Designing a nanobody against RusA

The target is the crossover junction endodeoxyribonuclease RusA from Lactococcus phage r1t.

Target sequence: MKFEFEFELDKMPTTQQQKGIKKVKGKLQFYDRRGTNNYSLKAQLMKNKPKECFEKNVPLKLSVTFFYAIKQKKRWWQWKTSRPDLDNLMKNLQDYMTKLRYYSDDSQIVWLEAKKVNDEKNRIEIEITEV

Starting nanobody, numbered sequentially along the chain: EVQLVESGGGLVQAGGSLRLFCAASGFTLRIIFAAWLRQAPGKRREWVAMIFPKGTTDYADSVKDRFTISRDNAKNTVSLQMNSLKPEDTAIYFCAADIIPRYSGSESDVHWGQGTQVTVSS

This is the structural model for those sequences.
């Protein structure tokens, strides 16, 4: 079984967790640890979620390409060598995909590919396949 | 222990209206993000409406201007007002919500309802 999709974003996800307690008039208030910066990603993952979760213990390949918007056309489809770090992007993405039940467990991912590329628009391409 | 329970589904004539409810029960502190999705027989599940933490909303083109999503954190509910219903709106409607539980830390988690049937007759 193979599942693939892509989506555009107005802003690419942040990779750092925001810490979330502040005082207002002497009372502690919680606020969301990743704030609203990542809800565009979560919404797109919800919109594209397949009907079926991949079965437990099935070996999976996950391939992801992060496309970052840049104005200079000569840099489109060239490697992005600046922050954020690709491993942090993948950790964040996989955490959301597991919580949204794209698959039962991260340990099913036996083959991981990730790329970071400059392009005209912010977008993410995702492919999940049974190996 | 947080549970989402949909209600308000049923049979309605084309052109009619229906209001779906999604109630978060158990140890719910706050609903911070919610969506309605639907699945017709033989079709893929599709998203219908979303409400974001700041209260902004987004809708699928097929339901825009006919459906309205809202959130009431005092009652821990999300609702979907469906107006000008069409036979093609016939589906099982699912609620999904990102919820902060009452006794856990600040981290939220996504919960899914079991679905409620909406049938629009011509």
């Amino acid at each position: 079984m193979k599942f693939e999709f892509e989506f555009e974003l107005d802003k690419m996800p942040t990779t750092q967790q925001q810490k979330g307690i502040k005082k207002v008039k002497g009372k502690l208030q919680f606020y969301d640890r990743r704030g609203t910066n990542n809800y565009s990603l979560k919404a797109q993952l919800m919109k594209n979620k397949p009907k079926e979760c991949f079965e437990k213990n099935v070996p999976l390949k996950l391939s992801v390409t992060f496309f970052y918007a840049i104005k200079q056309k000569k840099r489109w489809w060239q490697w992005k060598t600046s922050r954020p770090d690709l491993d942090n992007l993948m950790k964040n993405l996989q955490d959301y995909m597991t919580k949204l039940r794209y698959y039962s467990d991260d340990s099913q991912i036996v083959w991981l590919e990730a790329k970071k590329v400059n392009d005209e628009k912010n977008r993410i391409e995702i492919e999940i396949t049974e190996v | 222990e947080v549970q989402l329970v949909e209600s308000g589904g049923g049979l309605v004539q084309a052109g009619g209206s229906l209001r779906l409810f999604c109630a978060a029960s158990g140890f719910t502190l706050r609903i911070i993000f919610a969506a309605w999705l639907r699945q017709a027989p033989g079709k893929r599940r599709e998203w219908v409406a979303m409400i974001f933490p700041k209260g902004t909303t987004d809708y699928a083109d097929s339901v825009k201007d006919r459906f309205t999503i809202s959130r009431d954190n005092a009652k821990n509910t999300v609702s979907l007002q469906m107006n000008s219903l069409k036979p093609e709106d016939t589906a099982i409607y699912f609620c999904a919500a990102d919820i902060i539980p009452r006794y856990s830390g600040s981290e939220s988690d996504v919960h899914w309802g079991q679905g409620t049937q909406v049938t629009v007759s011509s």

All structures and binding changes here come from a computational model's assessment of predicted interfaces, not from measurement.

1. Q: The starting binder has no reliable placement on the target. What does swapping its CDR1 Ile32 to Ala do?
A: Predicted affinity is about unchanged, and the start remains the running best. Placement stays too uncertain to assign contacts.

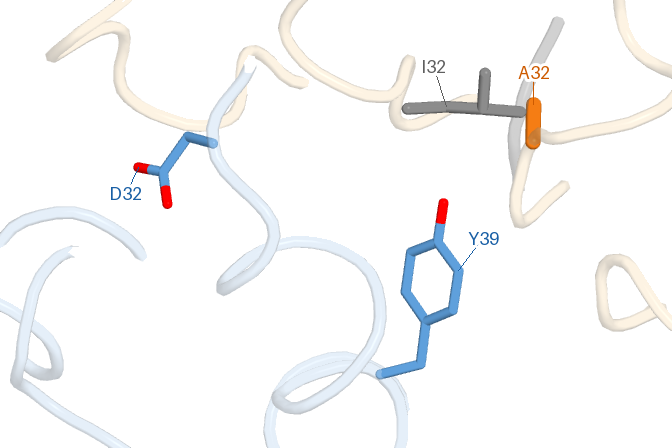
Ile32 to Ala, with the old side chain gray, the new one orange, and target Asp32 and Tyr39 blue. Dashes in these pictures mark polar contacts in a single prediction; the text follows the consensus of the predictions, so the two can differ.

2. Q: What about Phe52 to Leu and Pro53 to Ile in CDR2, where contacts are also unknown?
A: The calculation has no real preference, and neither swap is kept. The binder still lacks a definite pose.

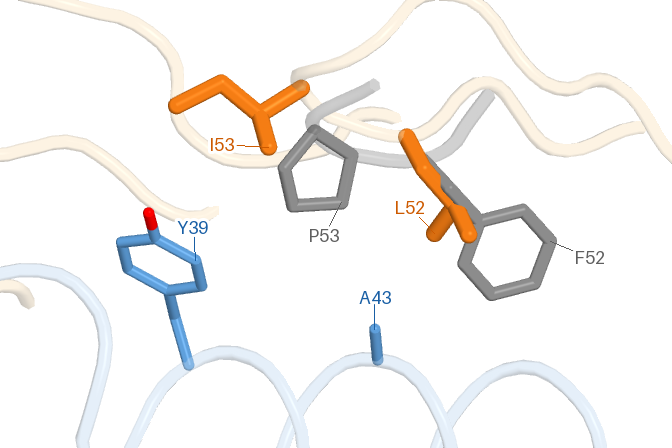
Phe52 to Leu and Pro53 to Ile near target Tyr39 and Ala43, with the old binder overlaid on the new pose.

3. Q: In CDR3, likewise unplaced, how do Asp109 to Trp and Val110 to Phe fare?
A: The candidate roughly ties in silico and is set aside. Two added aromatic rings do not settle the pose.

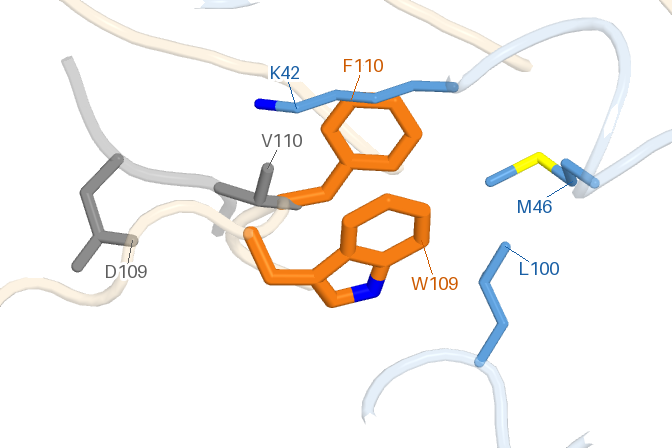
Asp109 to Trp and Val110 to Phe near target Lys42, Met46 and Leu100, with the binders superimposed.

4. Q: What follows from Gly105 to Asp, at another CDR3 position with no known partner?
A: The swap is slightly favored by the calculation and enters the running best. Asp105 only grazes target Asp32, so its contacts do not explain the gain.

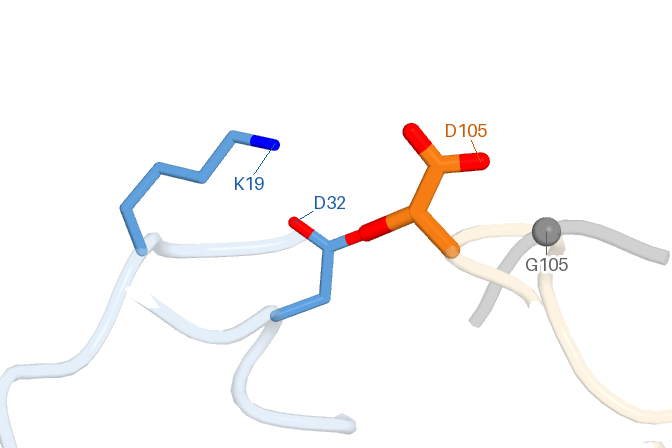
Gly105 to Asp near target Lys19 and Asp32, with the binders superimposed.

5. Q: Binder Pro53 now rests on target Tyr39, and binder Val110 on target Leu100. What do Pro53 to Ile and Val110 to Ile do?
A: Predicted affinity increases, and both are carried forward. In a shifted pose, Ile53 has no stable partner, while Ile110 reaches target Met46 as well as Leu100. Binder Leu37 also meets that methionine. Fuller hydrophobic packing may help, though neither swap is tested alone.

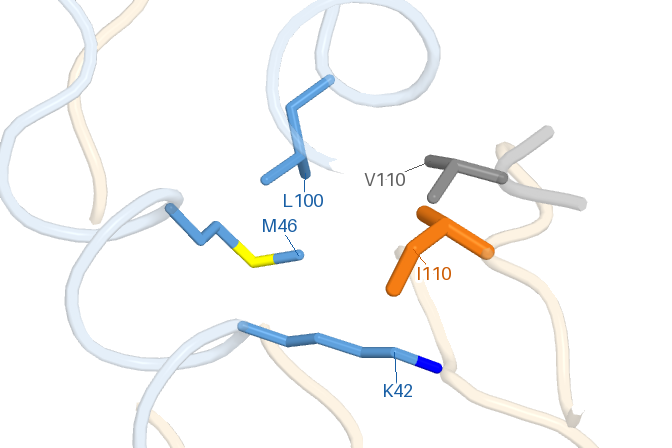
Val110 to Ile beside target Lys42, Met46 and Leu100.

6. Q: Binder Lys54 has no lasting contact, and Ser104 makes a backbone hydrogen bond with target Lys22. How do Lys54 to Asn and Ser104 to Thr fare?
A: The candidate underperforms in silico. The binder moves, with Asn54 brushing target Tyr39 and Thr104 bonding to target Lys19 and Arg34. Binder Ile32 and Phe33 lose their packing on target Tyr39, a plausible cost.

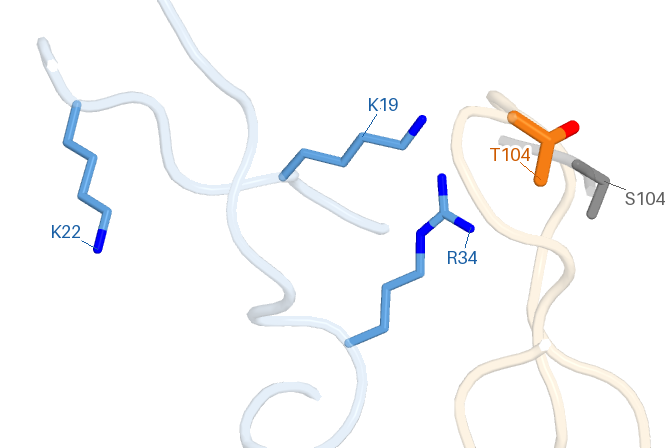
Ser104 to Thr among target Lys19, Lys22 and Arg34.

7. Q: Binder Glu107 forms a salt bridge with target Arg34, bonds to the target's Gly35 backbone and lies against its like-charged Asp32. What if Glu107 to Asp accompanies Lys54 to Asn?
A: This is probably inferior by the score. The pose changes, leaving Asn54 without a steady partner and Asp107 with only glancing contacts. Lost backbone bonds to target Lys22 may contribute.

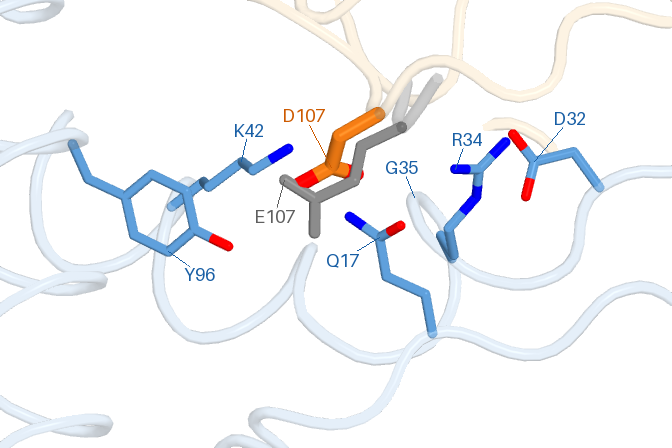
Glu107 to Asp near target Gln17, Arg34, Gly35 and Lys42.

8. Q: Binder Arg102 touches target Val24 and makes a backbone bond with target Lys22. What about Arg102 to Leu with Glu107 to Asp?
A: Predicted binding stays about level, so the running best stands. In a new pose, Leu102 meets target Gln29 and bonds to the target's Phe30 backbone, while Asp107 meets target Gln17. These gains may offset lost packing on target Tyr39.

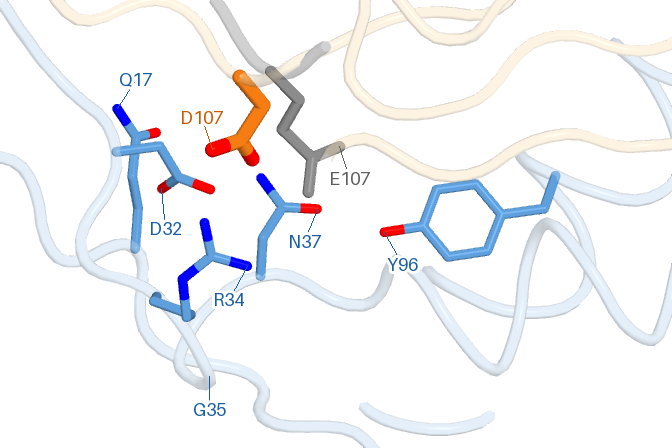
Glu107 to Asp near target Gln17, Asp32 and Arg34.

9. Q: What does Glu107 to Ile do at the position paired with target Arg34?
A: Predicted affinity probably decreases. Ile107 still lies against target Asp32, but a hydrocarbon side chain supplies neither the salt bridge nor the hydrogen bond, which may explain the result.

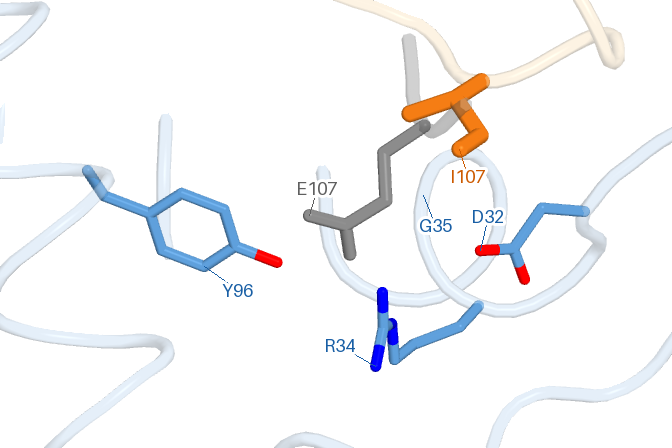
Glu107 to Ile beside target Asp32, Arg34 and Gly35.

10. Q: Met50 in CDR2 nestles against target Ala43, Met46 and Lys47. How does Met50 to Ile fare?
A: It is strongly disfavored by the calculation, and no dependable pose remains. Branched isoleucine may fit this helix surface less well than long, flexible methionine.

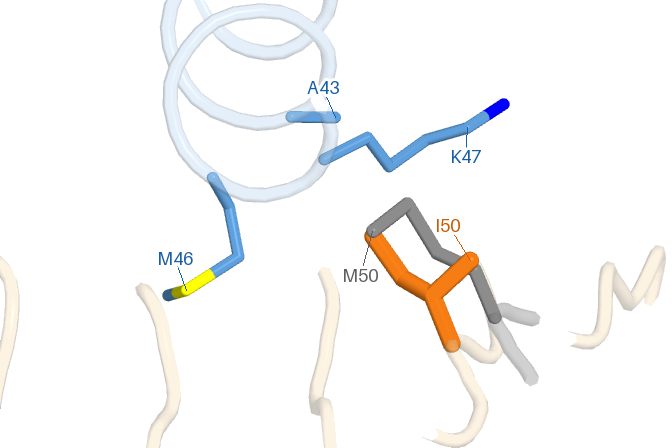
Met50 to Ile with target Ala43, Met46 and Lys47.

11. Q: Binder Ile32 sits on target Tyr39, and Glu107 still pairs with target Arg34. What follows from Ile32 to Leu with Glu107 to Asp?
A: Predicted affinity increases greatly, making this the running best. Leu32 touches both target Thr36 and Tyr39. Asp107 gives up the salt bridge but bonds to the backbone of target Gly35 and Thr36, which may suit a short carboxylate. Asp107 brings no gain in its earlier pairings, so Leu32 or the combination may be responsible.

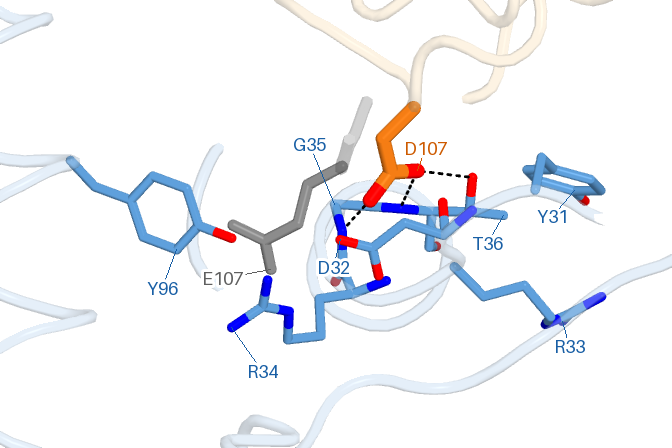
Glu107 to Asp beside target Asp32, Arg34, Gly35 and Thr36.

12. Q: Binder Asp105 only skims target Phe30, Tyr31 and Asp32. What does reverting Asp105 to Gly do?
A: The swap is predicted to weaken binding. Gly105 also makes only light contact, while binder Leu29, Leu32 and Leu37 lose some packing. Glycine may loosen the loop, with effects across the interface.

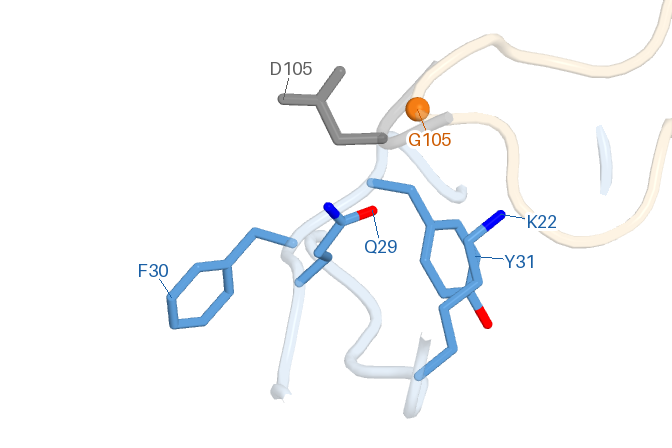
Asp105 to Gly near target Lys22, Phe30 and Tyr31.

13. Q: Binder Ile110 lies against target Lys42 and Met46. What if Ile110 to Val joins Asp105 to Gly?
A: The pair is inferior by the score. Gly105 makes a backbone bond with target Gln29, and the shorter Val110 hardly reaches either partner. Since Gly105 alone fares similarly, valine's share is unclear.

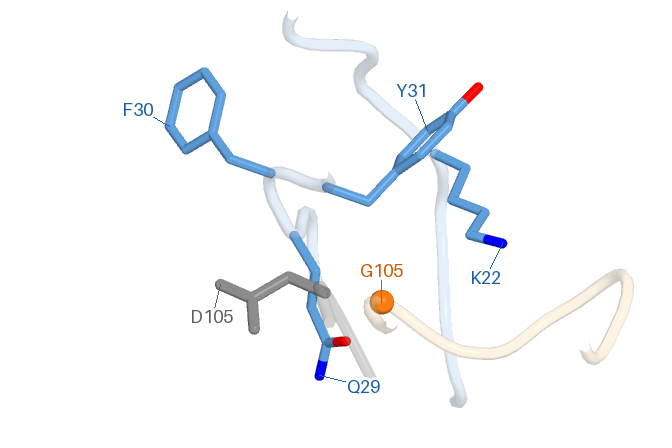
Asp105 to Gly near target Gln29, Phe30 and Tyr31.

14. Q: Asp58 in CDR2 forms a salt bridge with target Lys47. How does Asp58 to Ser fare alongside Asp105 to Gly?
A: This candidate underperforms by a wide margin in silico. Both new residues merely brush the target. The drop exceeds that for Gly105 alone, suggesting that the lost salt bridge matters.

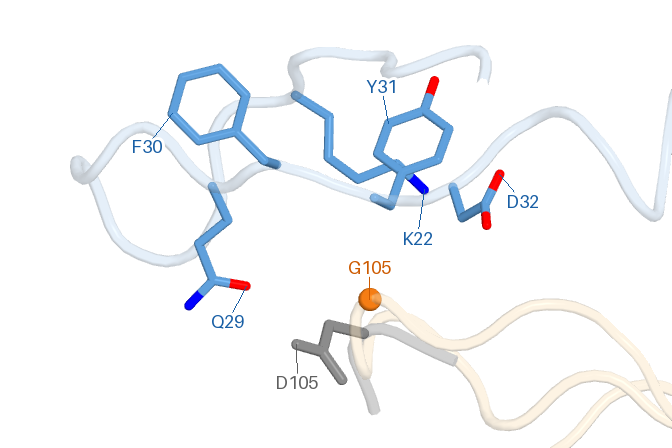
Asp105 to Gly near target Phe30, Tyr31 and Asp32.

15. Q: Binder Asp58 pairs with target Lys47, and Asp107 bonds to target Gly35 and Thr36. What do Asp58 to Thr and Asp107 to Ser do?
A: Predicted affinity decreases sharply. Thr58 touches the lysine without pairing charges, and Ser107 bonds to target Asp32 instead. Losing either carboxylate could account for the fall.

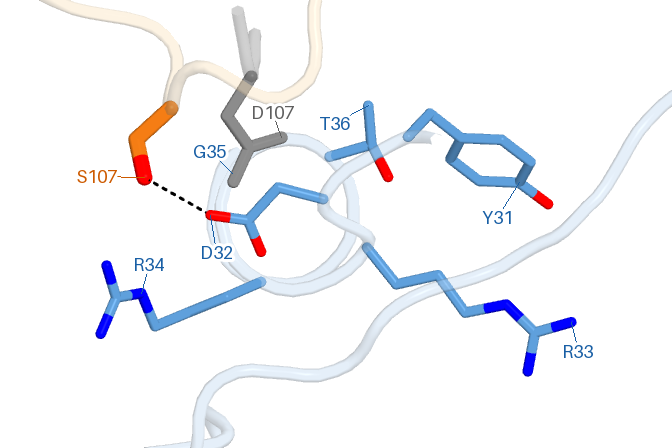
Asp107 to Ser beside target Asp32, Gly35 and Thr36.

16. Q: Binder Asp107 also sits close to the negative charge of target Asp32. What about Asp107 to Arg?
A: The calculation heavily disfavors it, and placement becomes uncertain. Arginine offers an opposite charge, but it is probably too bulky here, and its side chain cannot accept hydrogen bonds from the target backbone.

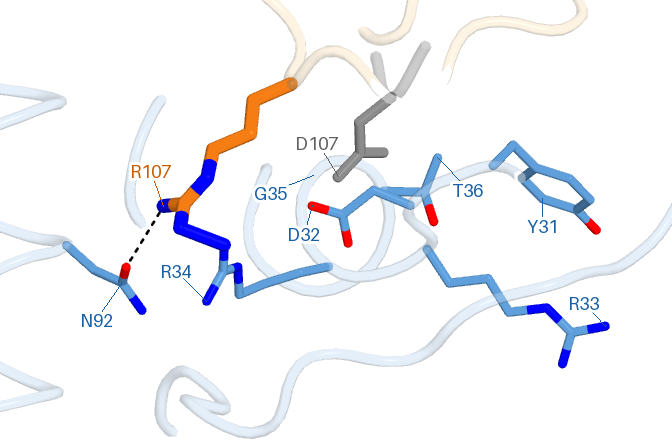
Asp107 to Arg with target Asp32, Arg34, Gly35 and Thr36.

17. Q: Asp98 in CDR3 forms a salt bridge with target Lys42, and binder Ile110 touches that lysine and target Met46. How do Asp98 to Gln and Ile110 to Asp fare?
A: They are predicted to weaken binding greatly, and no reliable pose emerges. The cause could be the removed charge pair, a new charge against methionine, or both.

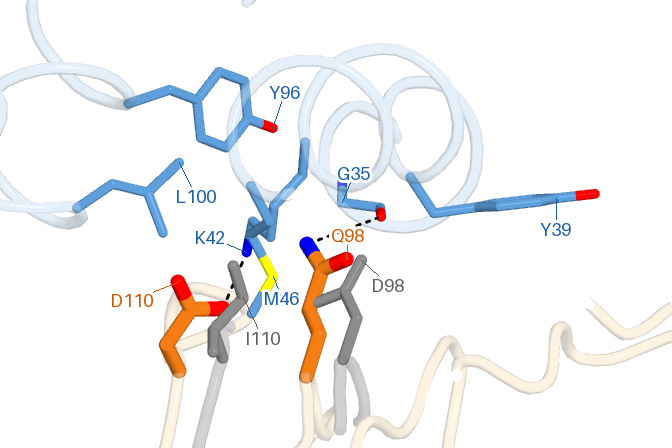
Asp98 to Gln and Ile110 to Asp with target Lys42, Met46 and Leu100.

18. Q: Binder Arg102 now just grazes target Lys23 and Val24. What follows from Arg102 to Leu with Asp105 to Gly?
A: The candidate is disfavored by the calculation. Leu102 and Gly105 gain backbone bonds with target Lys22 and Asp32, respectively. These apparently fail to make up for losing Asp105, and binder Leu29 and Leu37 again lose packing.

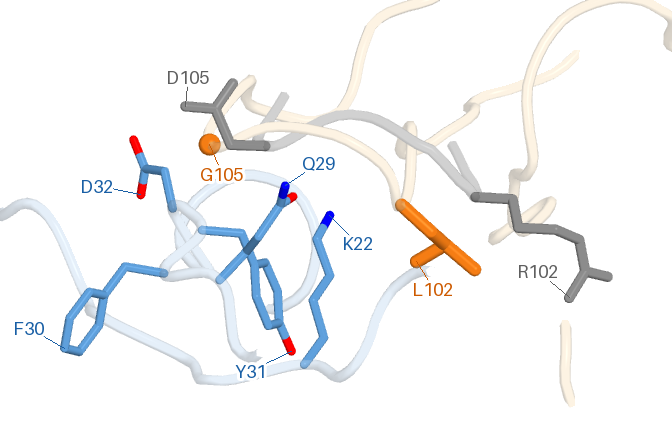
Asp105 to Gly and Arg102 to Leu near target Lys22, Phe30 and Asp32.

19. Q: What does Asp105 to Lys do at this lightly engaged position beside target Phe30, Tyr31 and Asp32?
A: Predicted affinity decreases. Lys105 settles against target Phe30, but the binder shifts and loses packing on target Lys22, Thr36 and Glu52. A positive charge may be unwelcome near this lysine-rich stretch of the target.

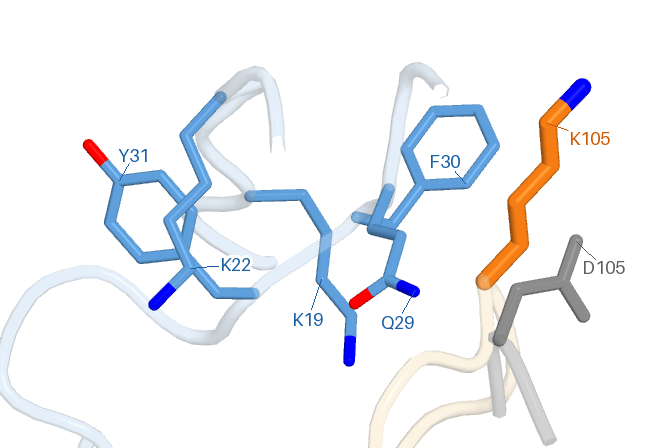
Asp105 to Lys near target Lys19, Lys22 and Phe30.

The overall best is candidate 11, carrying Ile32 to Leu, Pro53 to Ile, Gly105 to Asp, Glu107 to Asp and Val110 to Ile. It far outperforms the start in silico, and its interface is predicted with moderate confidence.

Final sequence: EVQLVESGGGLVQAGGSLRLFCAASGFTLRILFAAWLRQAPGKRREWVAMIFIKGTTDYADSVKDRFTISRDNAKNTVSLQMNSLKPEDTAIYFCAADIIPRYSDSDSDIHWGQGTQVTVSS

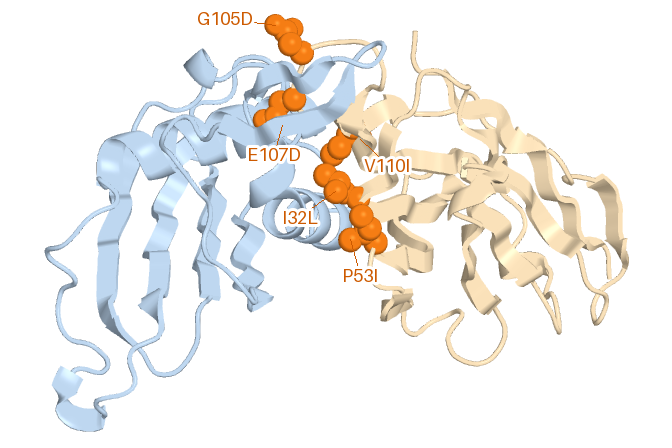
The final complex, with the target pale blue, the binder pale orange and the side chains that differ from the start as orange spheres.

The predictions favor a hydrophobic binder surface over the target's helical Tyr39, Ala43 and Met46. Binder Leu32, Phe33, Leu37, Met50, Phe52, Ile110 and Trp112 supply it, with the clearest evidence for a flexible methionine at position 50. Phe33, Leu37 and Trp112 are supported by modelled contacts alone.

Around this patch, the predictions favor acidic binder residues: Asp58 for target Lys47, Asp98 for target Lys42, and a short Asp107 for the backbone of target Gly35 and Thr36. Binder Asp105 is preferred to glycine or lysine despite making little contact. The calculation argues against isoleucine at binder position 50, arginine at 107, removing the charge at 58, and neutralizing 98 while placing a charge at 110.